A binder for this site has to accommodate two kinds of chemistry at once: leucine, isoleucine and proline side chains that are best shielded from water, and nearby amides and charged groups that are costly to bury without a partner. The site belongs to a gliding motility-associated protein GldM C-terminal domain-containing protein from an unclassified Bacteroidota organism, and the binder is a nanobody. The structures and binding outcomes described here all come from computational prediction, not measurement.

Target sequence: MPNIKWSILIFVCLFGRITNAQVKLHADSSYVQDGALVLSFTLSNKTSFDKTVLMDSRKTLYQINSSGLDSIMHQNAPQNVILFMDKNGIIEEETERCDDQLPQINERKLNRGDKYLLNFETRCLSESVLKQLNSGKRLRYKMYILYIENGIIHSVETPLIKLRVTKPAFH

Starting nanobody: QVQLVETGGGLVQPGGSLRLSCTASGFTITNKAMTWYRQAPGKQRELVAVIITIVDYTNYTDSVRGRFTISRDNTKNMVYLQMNSLKPEDTAVYYCNVLGYRSWGQGTQVTVSS

Co-folded model of the target and the binder:
């Protein structure tokens, strides 16, 4: 008769299945096409439940800085944002005003166990980010997706990702 | 061209009610997150309410929950804020906006005073 029912492995099996199930965001690839940085992600529903969520269905990301990142903690609406970092930390430069793209908020089904490929173009990048991309310098980023499920706002994010671009120079 | 025009502000006694209106032009409010913000003198602009127009999902900052109601009329391309049980701390300029738009209108002044 094994007497190991309270071992750390048994605890993880009993509680980990319930408490660690979540929606995950994984960074896949990055490349330059037609003068835009394109980023690919996989969104995974690793929970045991089919979900219907409200998401921003746009394929465009806006750069965010530290003050903008703090404000998303108070956002109650779906949006997709990207934060860039270099050797000096978060790139705080304000982006130039460009053509506004308003969110398009739609329902999306995330079936249990499924993975969804998401491709985004970054636009309205700050001058510092553009210069570093053109020079092939090392940038890092985090991507955030805010979505609504059952009236509750959720945030899913990538870890800090080293940006790797096949053809880093663009204009 | 995106424009948002706020109307309906005014002077009201504590416990009173006001209804703010927001007229949107240059886009349709369908499939949008429409918002109300407010800014009191010397303070940062703060989110008050949001409506996700595709499904009428609403949310509110804690200080107004149960007293304020955000709503919309897609046919008129308008958003509303019904404000009940007004308190002096609700005194501010109120702004309507749409998520993703970085410009602000003139706003409408709400003053709650005894």
């Amino acid at each position: 008769m094994p007497n190991i029912k309270w071992s750390i492995l048994i605890f993880v099996c009993l509680f980990g299945r319930i408490t660690n199930a979540q929606v995950k965001l994984h960074a896949d690839s990055s490349y330059v096409q037609d003068g835009a940085l394109v980023l690919s992600f996989t969104l995974s529903n690793k929970t045991s439940f089919d979900k219907t969520v409200l998401m921003d269905s746009r394929k465009t990301l806006y750069q965010i800085n530290s003050s903008g990142l703090d404000s998303i903690m108070h956002q109650n609406a779906p949006q997709n944002v990207i934060l860039f970092m270099d050797k000096n930390g978060i790139i705080e430069e304000e982006t130039e005003r460009c053509d506004d793209q308003l969110p398009q908020i739609n329902e999306r089904k995330l079936n249990r166990g499924d993975k969804y490929l998401l491709n985004f173009e970054t636009r309205c990048l700050s001058e510092s980010v553009l210069k570093q991309l053109n020079s092939g310098k090392r940038l890092r980023y985090k991507m955030y997706i805010l979505y609504i499920e059952n009236g509750i706002i959720h945030s899913v994010e990538t870890p800090l990702i080293k940006l790797r671009v096949t053809k880093p120079a663009f204009h | 061209q995106v424009q948002l025009v706020e109307t309906g502000g005014g002077l009201v006694q504590p416990g009173g009610s006001l209804r703010l209106s927001c007229t949107a032009s240059g886009f349709t409010i369908t499939n949008k997150a429409m918002t109300w913000y407010r800014q009191a003198p010397g303070k940062q602009r703060e989110l008050v309410a949001v409506i996700i127009t595709i499904v009428d999902y609403t949310n509110y900052t804690d200080s107004v929950r149960g007293r304020f109601t955000i709503s919309r009329d897609n046919t008129k391309n308008m958003v509303y804020l019904q404000m009940n049980s007004l308190k002096p701390e609700d005194t501010a300029v109120y702004y309507c906006n749409v998520l993703g738009y970085r410009s602000w209108g003139q706003g409408t002044q709400v003053t709650v005073s005894s």

Residues are numbered sequentially along each chain, without an antibody numbering scheme. Each design is compared with the baseline, the best sequence up to that point.

## Design 1: Y57S

Binder Tyr57, in CDR2, rests against target Ile148 and Gly151 and hydrogen-bonds to the Gly151 backbone. The predicted interaction suffers when it becomes serine. No reliable binding geometry emerges, plausibly because serine keeps a hydroxyl but lacks the ring's reach and surface.

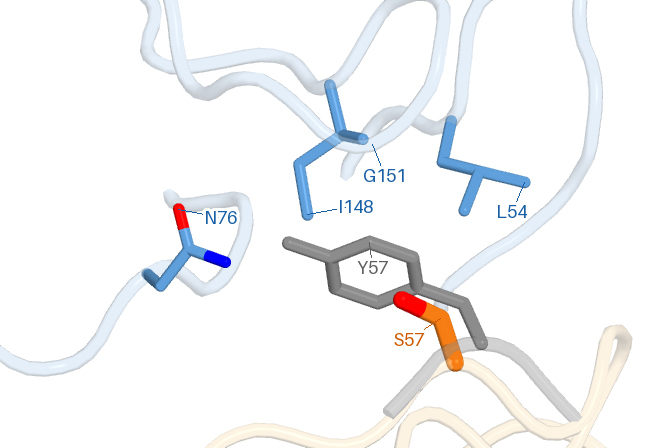
Y57S near target Leu54, Ile148 and Gly151, with the old side chain gray, the new one orange and target residues blue. Throughout, dashed lines are the polar contacts of just the one model drawn; some don't hold up in repeat predictions, and the text doesn't count them.

## Design 2: V98Y

Binder Val98, in CDR3, contacts target Leu102. With tyrosine here, the nanobody is predicted to bind far more loosely than the baseline. Its placement becomes uncertain, and the ring may be too large for the space beside Leu102.

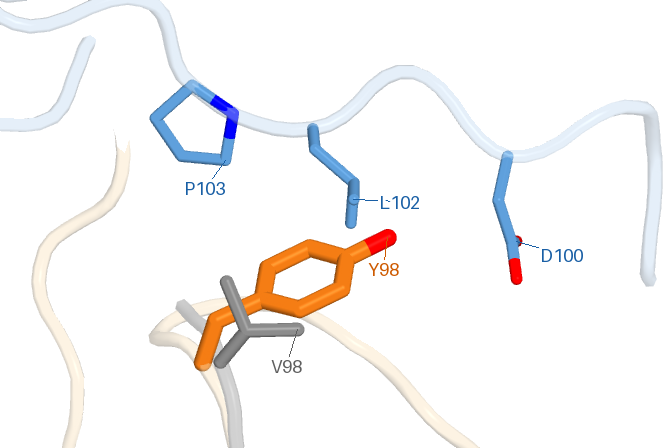
V98Y laid onto the baseline pose, near target Asp100, Leu102 and Pro103.

## Design 3: S103L

Binder Ser103, in CDR3, hydrogen-bonds to target Arg97. Given S103L, computed binding drops. The complex cannot be modelled with confidence, but leucine has no side-chain group that could replace the hydroxyl and probably suits this charged loop poorly.

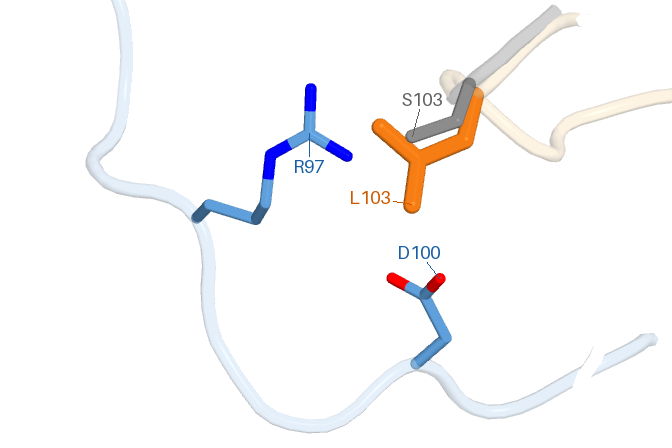
S103L laid onto the baseline pose, near target Arg97 and Asp100.

## Design 4: N31T

Binder Asn31, in CDR1, makes a backbone-to-backbone hydrogen bond with target Ile105. Following N31T, predicted binding is reduced, and no dependable pose remains. Threonine could in principle make the same bond, so its branching next to the backbone may disturb the loop's shape.

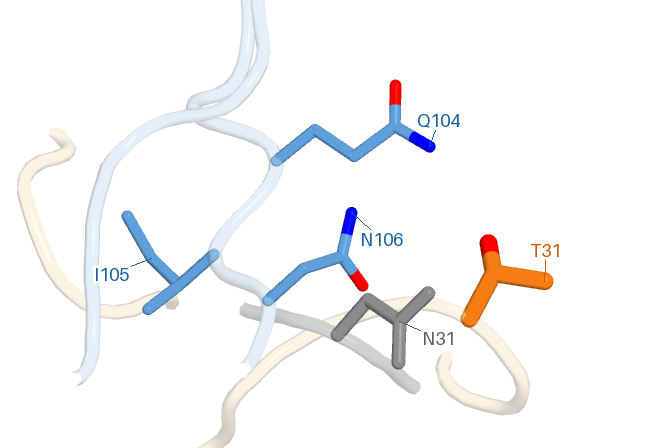
N31T near target Gln104, Ile105 and Asn106.

## Design 5: L99N

Binder Leu99, in CDR3, lies against target Ala77, Gln79 and Pro103. L99N appears to have little effect on predicted binding. Asparagine retains only the Ala77 contact, and binder Ile52 loses target Ile148. Leucine's packing here seems dispensable, but the mutation is not kept.

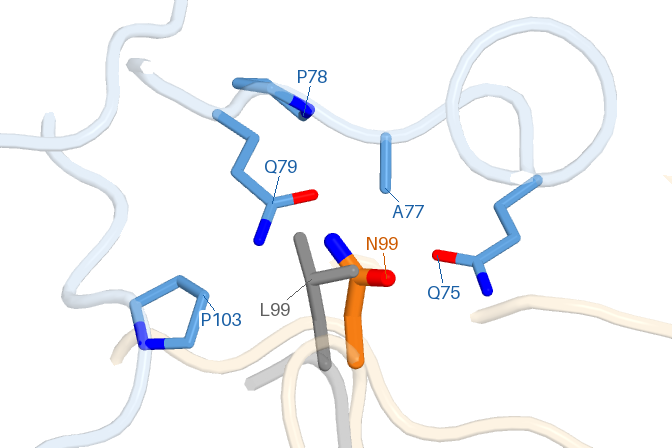
L99N near target Ala77, Gln79 and Pro103.

## Design 6: G100N

Binder Gly100, in CDR3, only grazes target Leu102 and Pro103. The modelled interaction benefits from G100N, which joins the baseline. The new asparagine lies against target Tyr62 and hydrogen-bonds to Gln79. Binder Tyr101 also gains target Leu102, and binder Arg102 bonds to the target's Gln63 backbone, although binder Leu99 leaves Pro103. The amide probably fills unused space while giving Gln79 a polar partner.

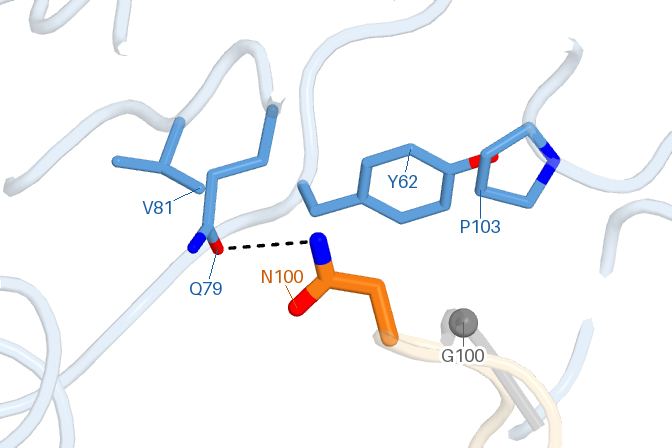
G100N near target Tyr62, Gln79 and Pro103.

## Design 7: N100L

Leucine replaces binder Asn100, which touches target Tyr62 and bonds to Gln79. This variant is expected to bind more loosely than the baseline. Leucine contacts target Tyr62 and Pro103 but loses the Gln79 bond. Since the two residues are similar in shape, the amide is the likely advantage.

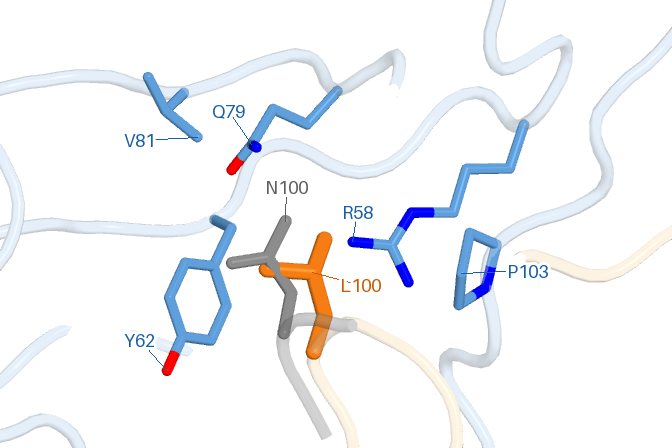
N100L near target Tyr62, Gln79 and Pro103.

## Design 8: N100V

Valine now takes the place of binder Asn100 beside target Tyr62 and Gln79. Computed binding falls sharply, leaving no trustworthy pose. Like leucine, valine cannot bond to Gln79 through its side chain, and its branching near the backbone may also strain CDR3.

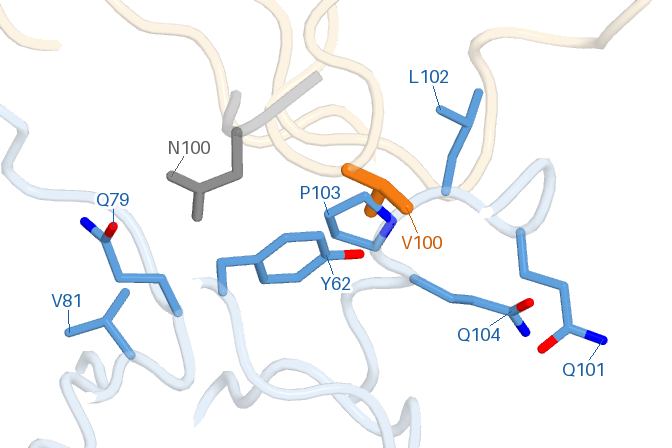
N100V laid onto the baseline pose, near target Tyr62, Gln79 and Pro103.

## Design 9: F27I

Binder Phe27, in CDR1, sits against target Leu102. Following F27I, predicted binding is greatly reduced. Isoleucine still reaches Leu102, but binder Asn31 loses a contact with target Gln104, and binder Arg102 loses its bond to the Gln63 backbone. These changes only partly explain so large a loss; the ring may also support the binder's loops.

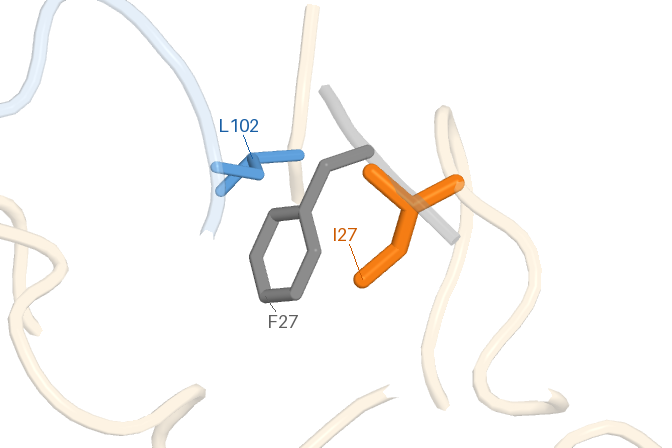
F27I beside target Leu102.

## Design 10: K32Y

Binder Lys32, in CDR1, also touches target Leu102. K32Y appears to impair predicted binding severely. The nanobody can no longer be placed reliably. A flexible lysine can lay its carbon chain along a leucine, whereas a rigid ring may crowd it, though the lost charge could also matter.

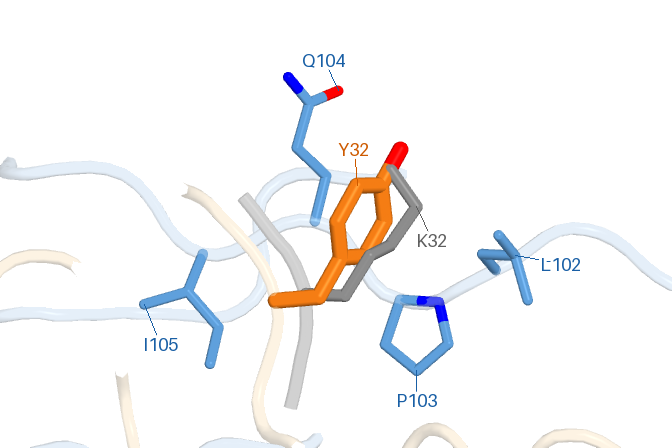
K32Y near target Leu102, Pro103 and Ile105.

## Design 11: V50N

Binder Val50, in CDR2, makes only marginal contact with target Gln75, Asn76 and Ala77. The predicted interaction benefits from V50N, which is carried forward. Asparagine hydrogen-bonds to the target's Gln75 backbone. Binder Lys32, Ile52 and Tyr57 gain contacts with target Pro103, Ala77 and Leu54, respectively, while binder Leu47 leaves Gln75. The amide likely satisfies a backbone group that valine could not.

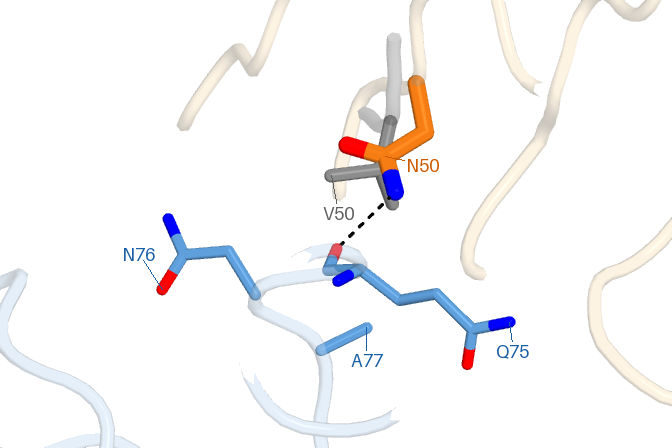
V50N near target Gln75, Asn76 and Ala77.

## Design 12: N59L

Binder Asn59, just beyond the CDR2 tip, bonds to the backbone of target His74 and contacts Asn76. The N59L variant is predicted to be a looser binder than the baseline. Leucine touches target Gln75 and Asn76 but gives up the hydrogen bond. Binder Ile52 also loses target Ala77, and binder Arg102 its bond to the Thr95 backbone. Nonpolar contact seems a poor substitute on this polar stretch.

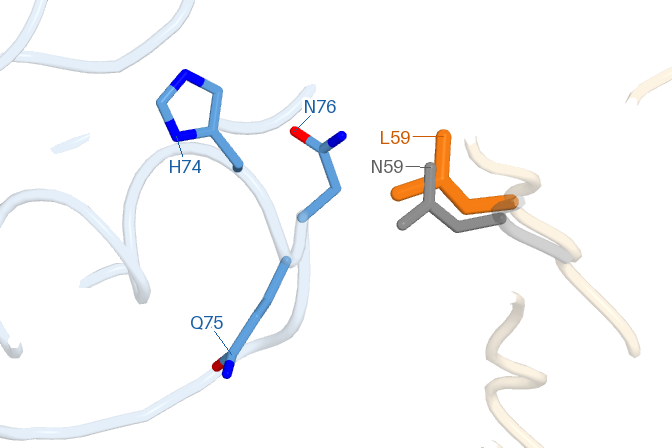
N59L near target His74, Gln75 and Asn76.

## Design 13: I52V

Binder Ile52, in CDR2, contacts target Ala77 and Ile105 in the current baseline. Given I52V, computed binding rises, and the baseline takes up the mutation. Although smaller, valine reaches target Pro78 and Ile148 as well. Binder Asn50 shifts its backbone bond from target Gln75 to Asn76, while binder Tyr57 bonds to the Gln75 backbone and leaves Leu54 and Gly151. Removing one carbon may let CDR2 settle more closely into the hydrophobic patch.

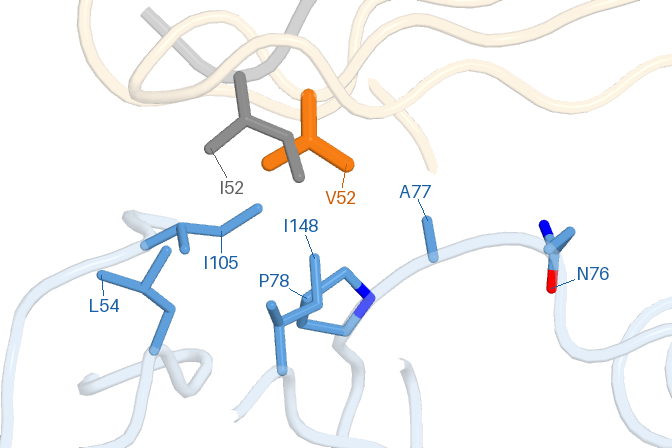
I52V near target Ala77, Pro78, Ile105 and Ile148.

## Design 14: N100L

Binder Asn100, still paired with target Tyr62 and Gln79, becomes leucine in a baseline that now carries V50N and I52V. Following this mutation, predicted binding is greatly reduced. Leucine contacts Tyr62 and bonds to it through its own backbone, but the Gln79 bond is gone. Binder Asn50 and Tyr57 also lose their bonds to the target backbone, suggesting that the CDR3 amide helps position CDR2.

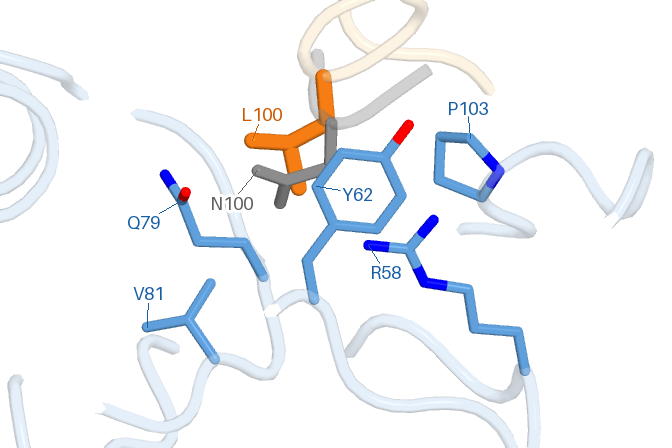
N100L near target Tyr62, Gln79 and Val81.

## Design 15: Y57S

Binder Tyr57 now bonds to the target's Gln75 backbone and lies against Ile148 and Ile153. Y57S appears to impair predicted binding in this setting too. Serine merely brushes target Asn76, while binder Asn50 loses Asn76 and binder Val52 loses Ile148. As before, serine is probably too short to combine hydrophobic contact with a backbone bond.

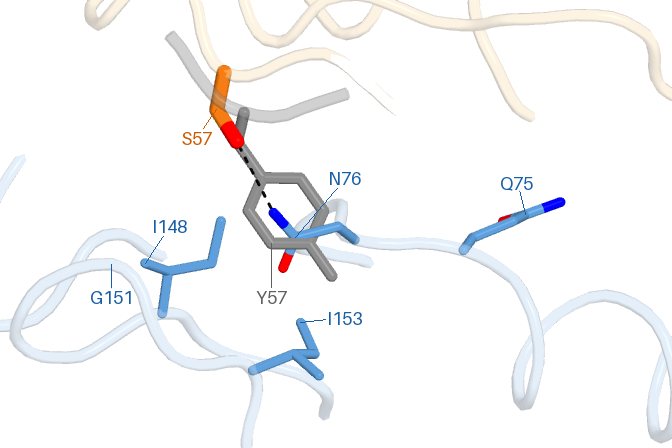
Y57S near target Gln75, Asn76, Ile148 and Ile153.

## Design 16: N50D

Binder Asn50 touches target Asn76 and bonds to its backbone. The modelled interaction suffers heavily with N50D. Aspartate hardly meets the target, binder Val52 loses Pro78, and binder Tyr57 loses Ile153 and its Gln75 bond. New contacts from binder Tyr37 and Leu47 to target Gln75 do not compensate. Aspartate matches asparagine in shape, so the likely causes are the missing hydrogen-bond donor and the cost of burying a charge.

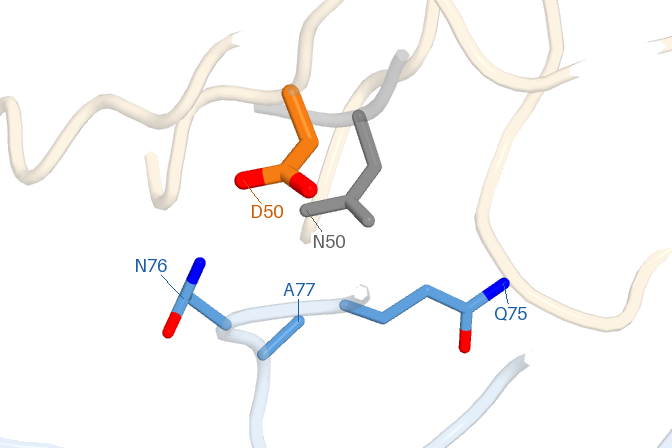
N50D near target Gln75, Asn76 and Ala77.

## Design 17: A33V

Binder Ala33, in CDR1, lightly touches target Ala77 and Ile105. With A33V, the nanobody is expected to bind more loosely than the baseline. Valine makes fuller contact with both residues, but binder Val52 loses Ala77, and binder Asn50 moves from target Asn76 back to the Gln75 backbone. The added bulk seems to displace well-seated neighbors.

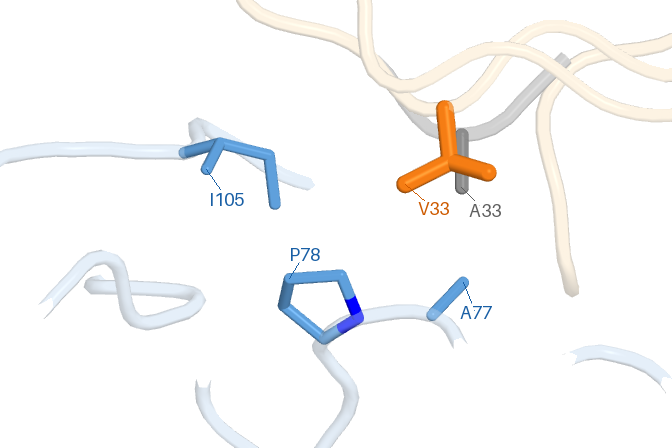
A33V near target Ala77, Pro78 and Ile105.

## Design 18: N31D

Binder Asn31 still pairs its backbone with that of target Ile105. Given N31D, computed binding stays about level, and the baseline is unchanged. Aspartate preserves the pairing and adds a hydrogen bond to target Gln104, whose benefit may be offset by shedding water. Unlike threonine, aspartate shares asparagine's shape, which suggests that shape matters more than charge here.

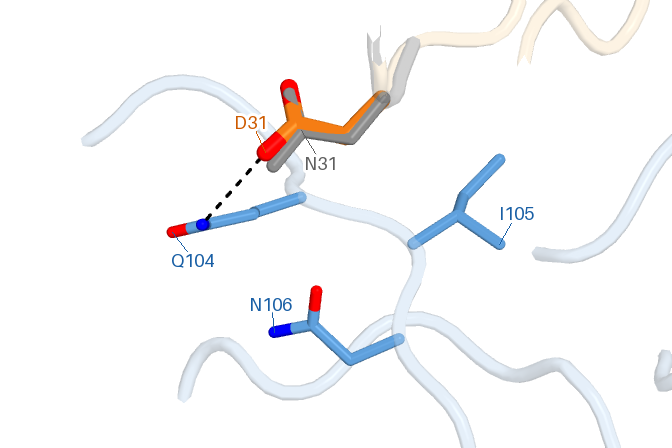
N31D near target Gln104, Ile105 and Asn106.

## The resulting design

The best design overall is design 13, which carries G100N, V50N and I52V. It is predicted to bind far better than the starting nanobody, and its interface is modelled with confidence.

Final nanobody: QVQLVETGGGLVQPGGSLRLSCTASGFTITNKAMTWYRQAPGKQRELVANIVTIVDYTNYTDSVRGRFTISRDNTKNMVYLQMNSLKPEDTAVYYCNVLNYRSWGQGTQVTVSS

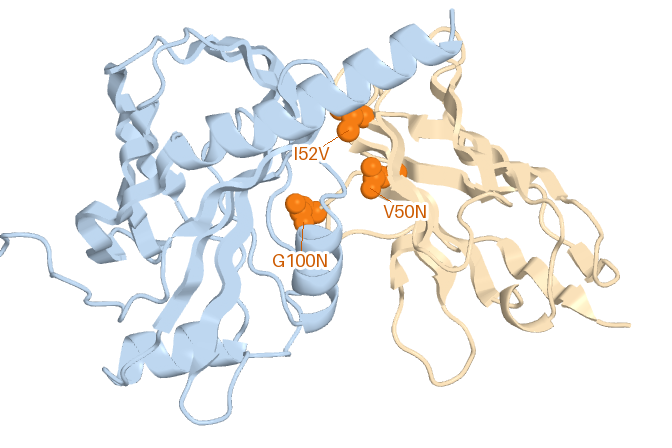
The final complex, with the target pale blue, the binder pale orange and side chains that differ from the start as orange spheres.

## What the target wants

The predictions favor neutral amides facing the target's polar groups: binder Asn100 at Gln79 and Tyr62, Asn50 at the Asn76 backbone, and Asn59 at the His74 backbone. Nonpolar residues fare worse at all three positions, as does aspartate at 50. Binder Ser103, which starts out bonded to target Arg97, is likewise preferred to leucine.

On the hydrophobic surfaces, the predictions favor fit over bulk. Compact binder Val52, with a small Ala33 nearby, suits target Ala77, Pro78, Ile105 and Ile148, while binder Tyr57 supplies the length to span Ile148, Ile153 and the Gln75 backbone. Around target Leu102, the favored binder residues are aromatic Phe27, flexible Lys32 and small Val98, with tyrosine to be avoided at 32 and 98. There is more latitude at binder position 99, which accepts leucine or asparagine, and at 31, where asparagine or aspartate, but not threonine, is predicted to maintain the backbone pairing with target Ile105.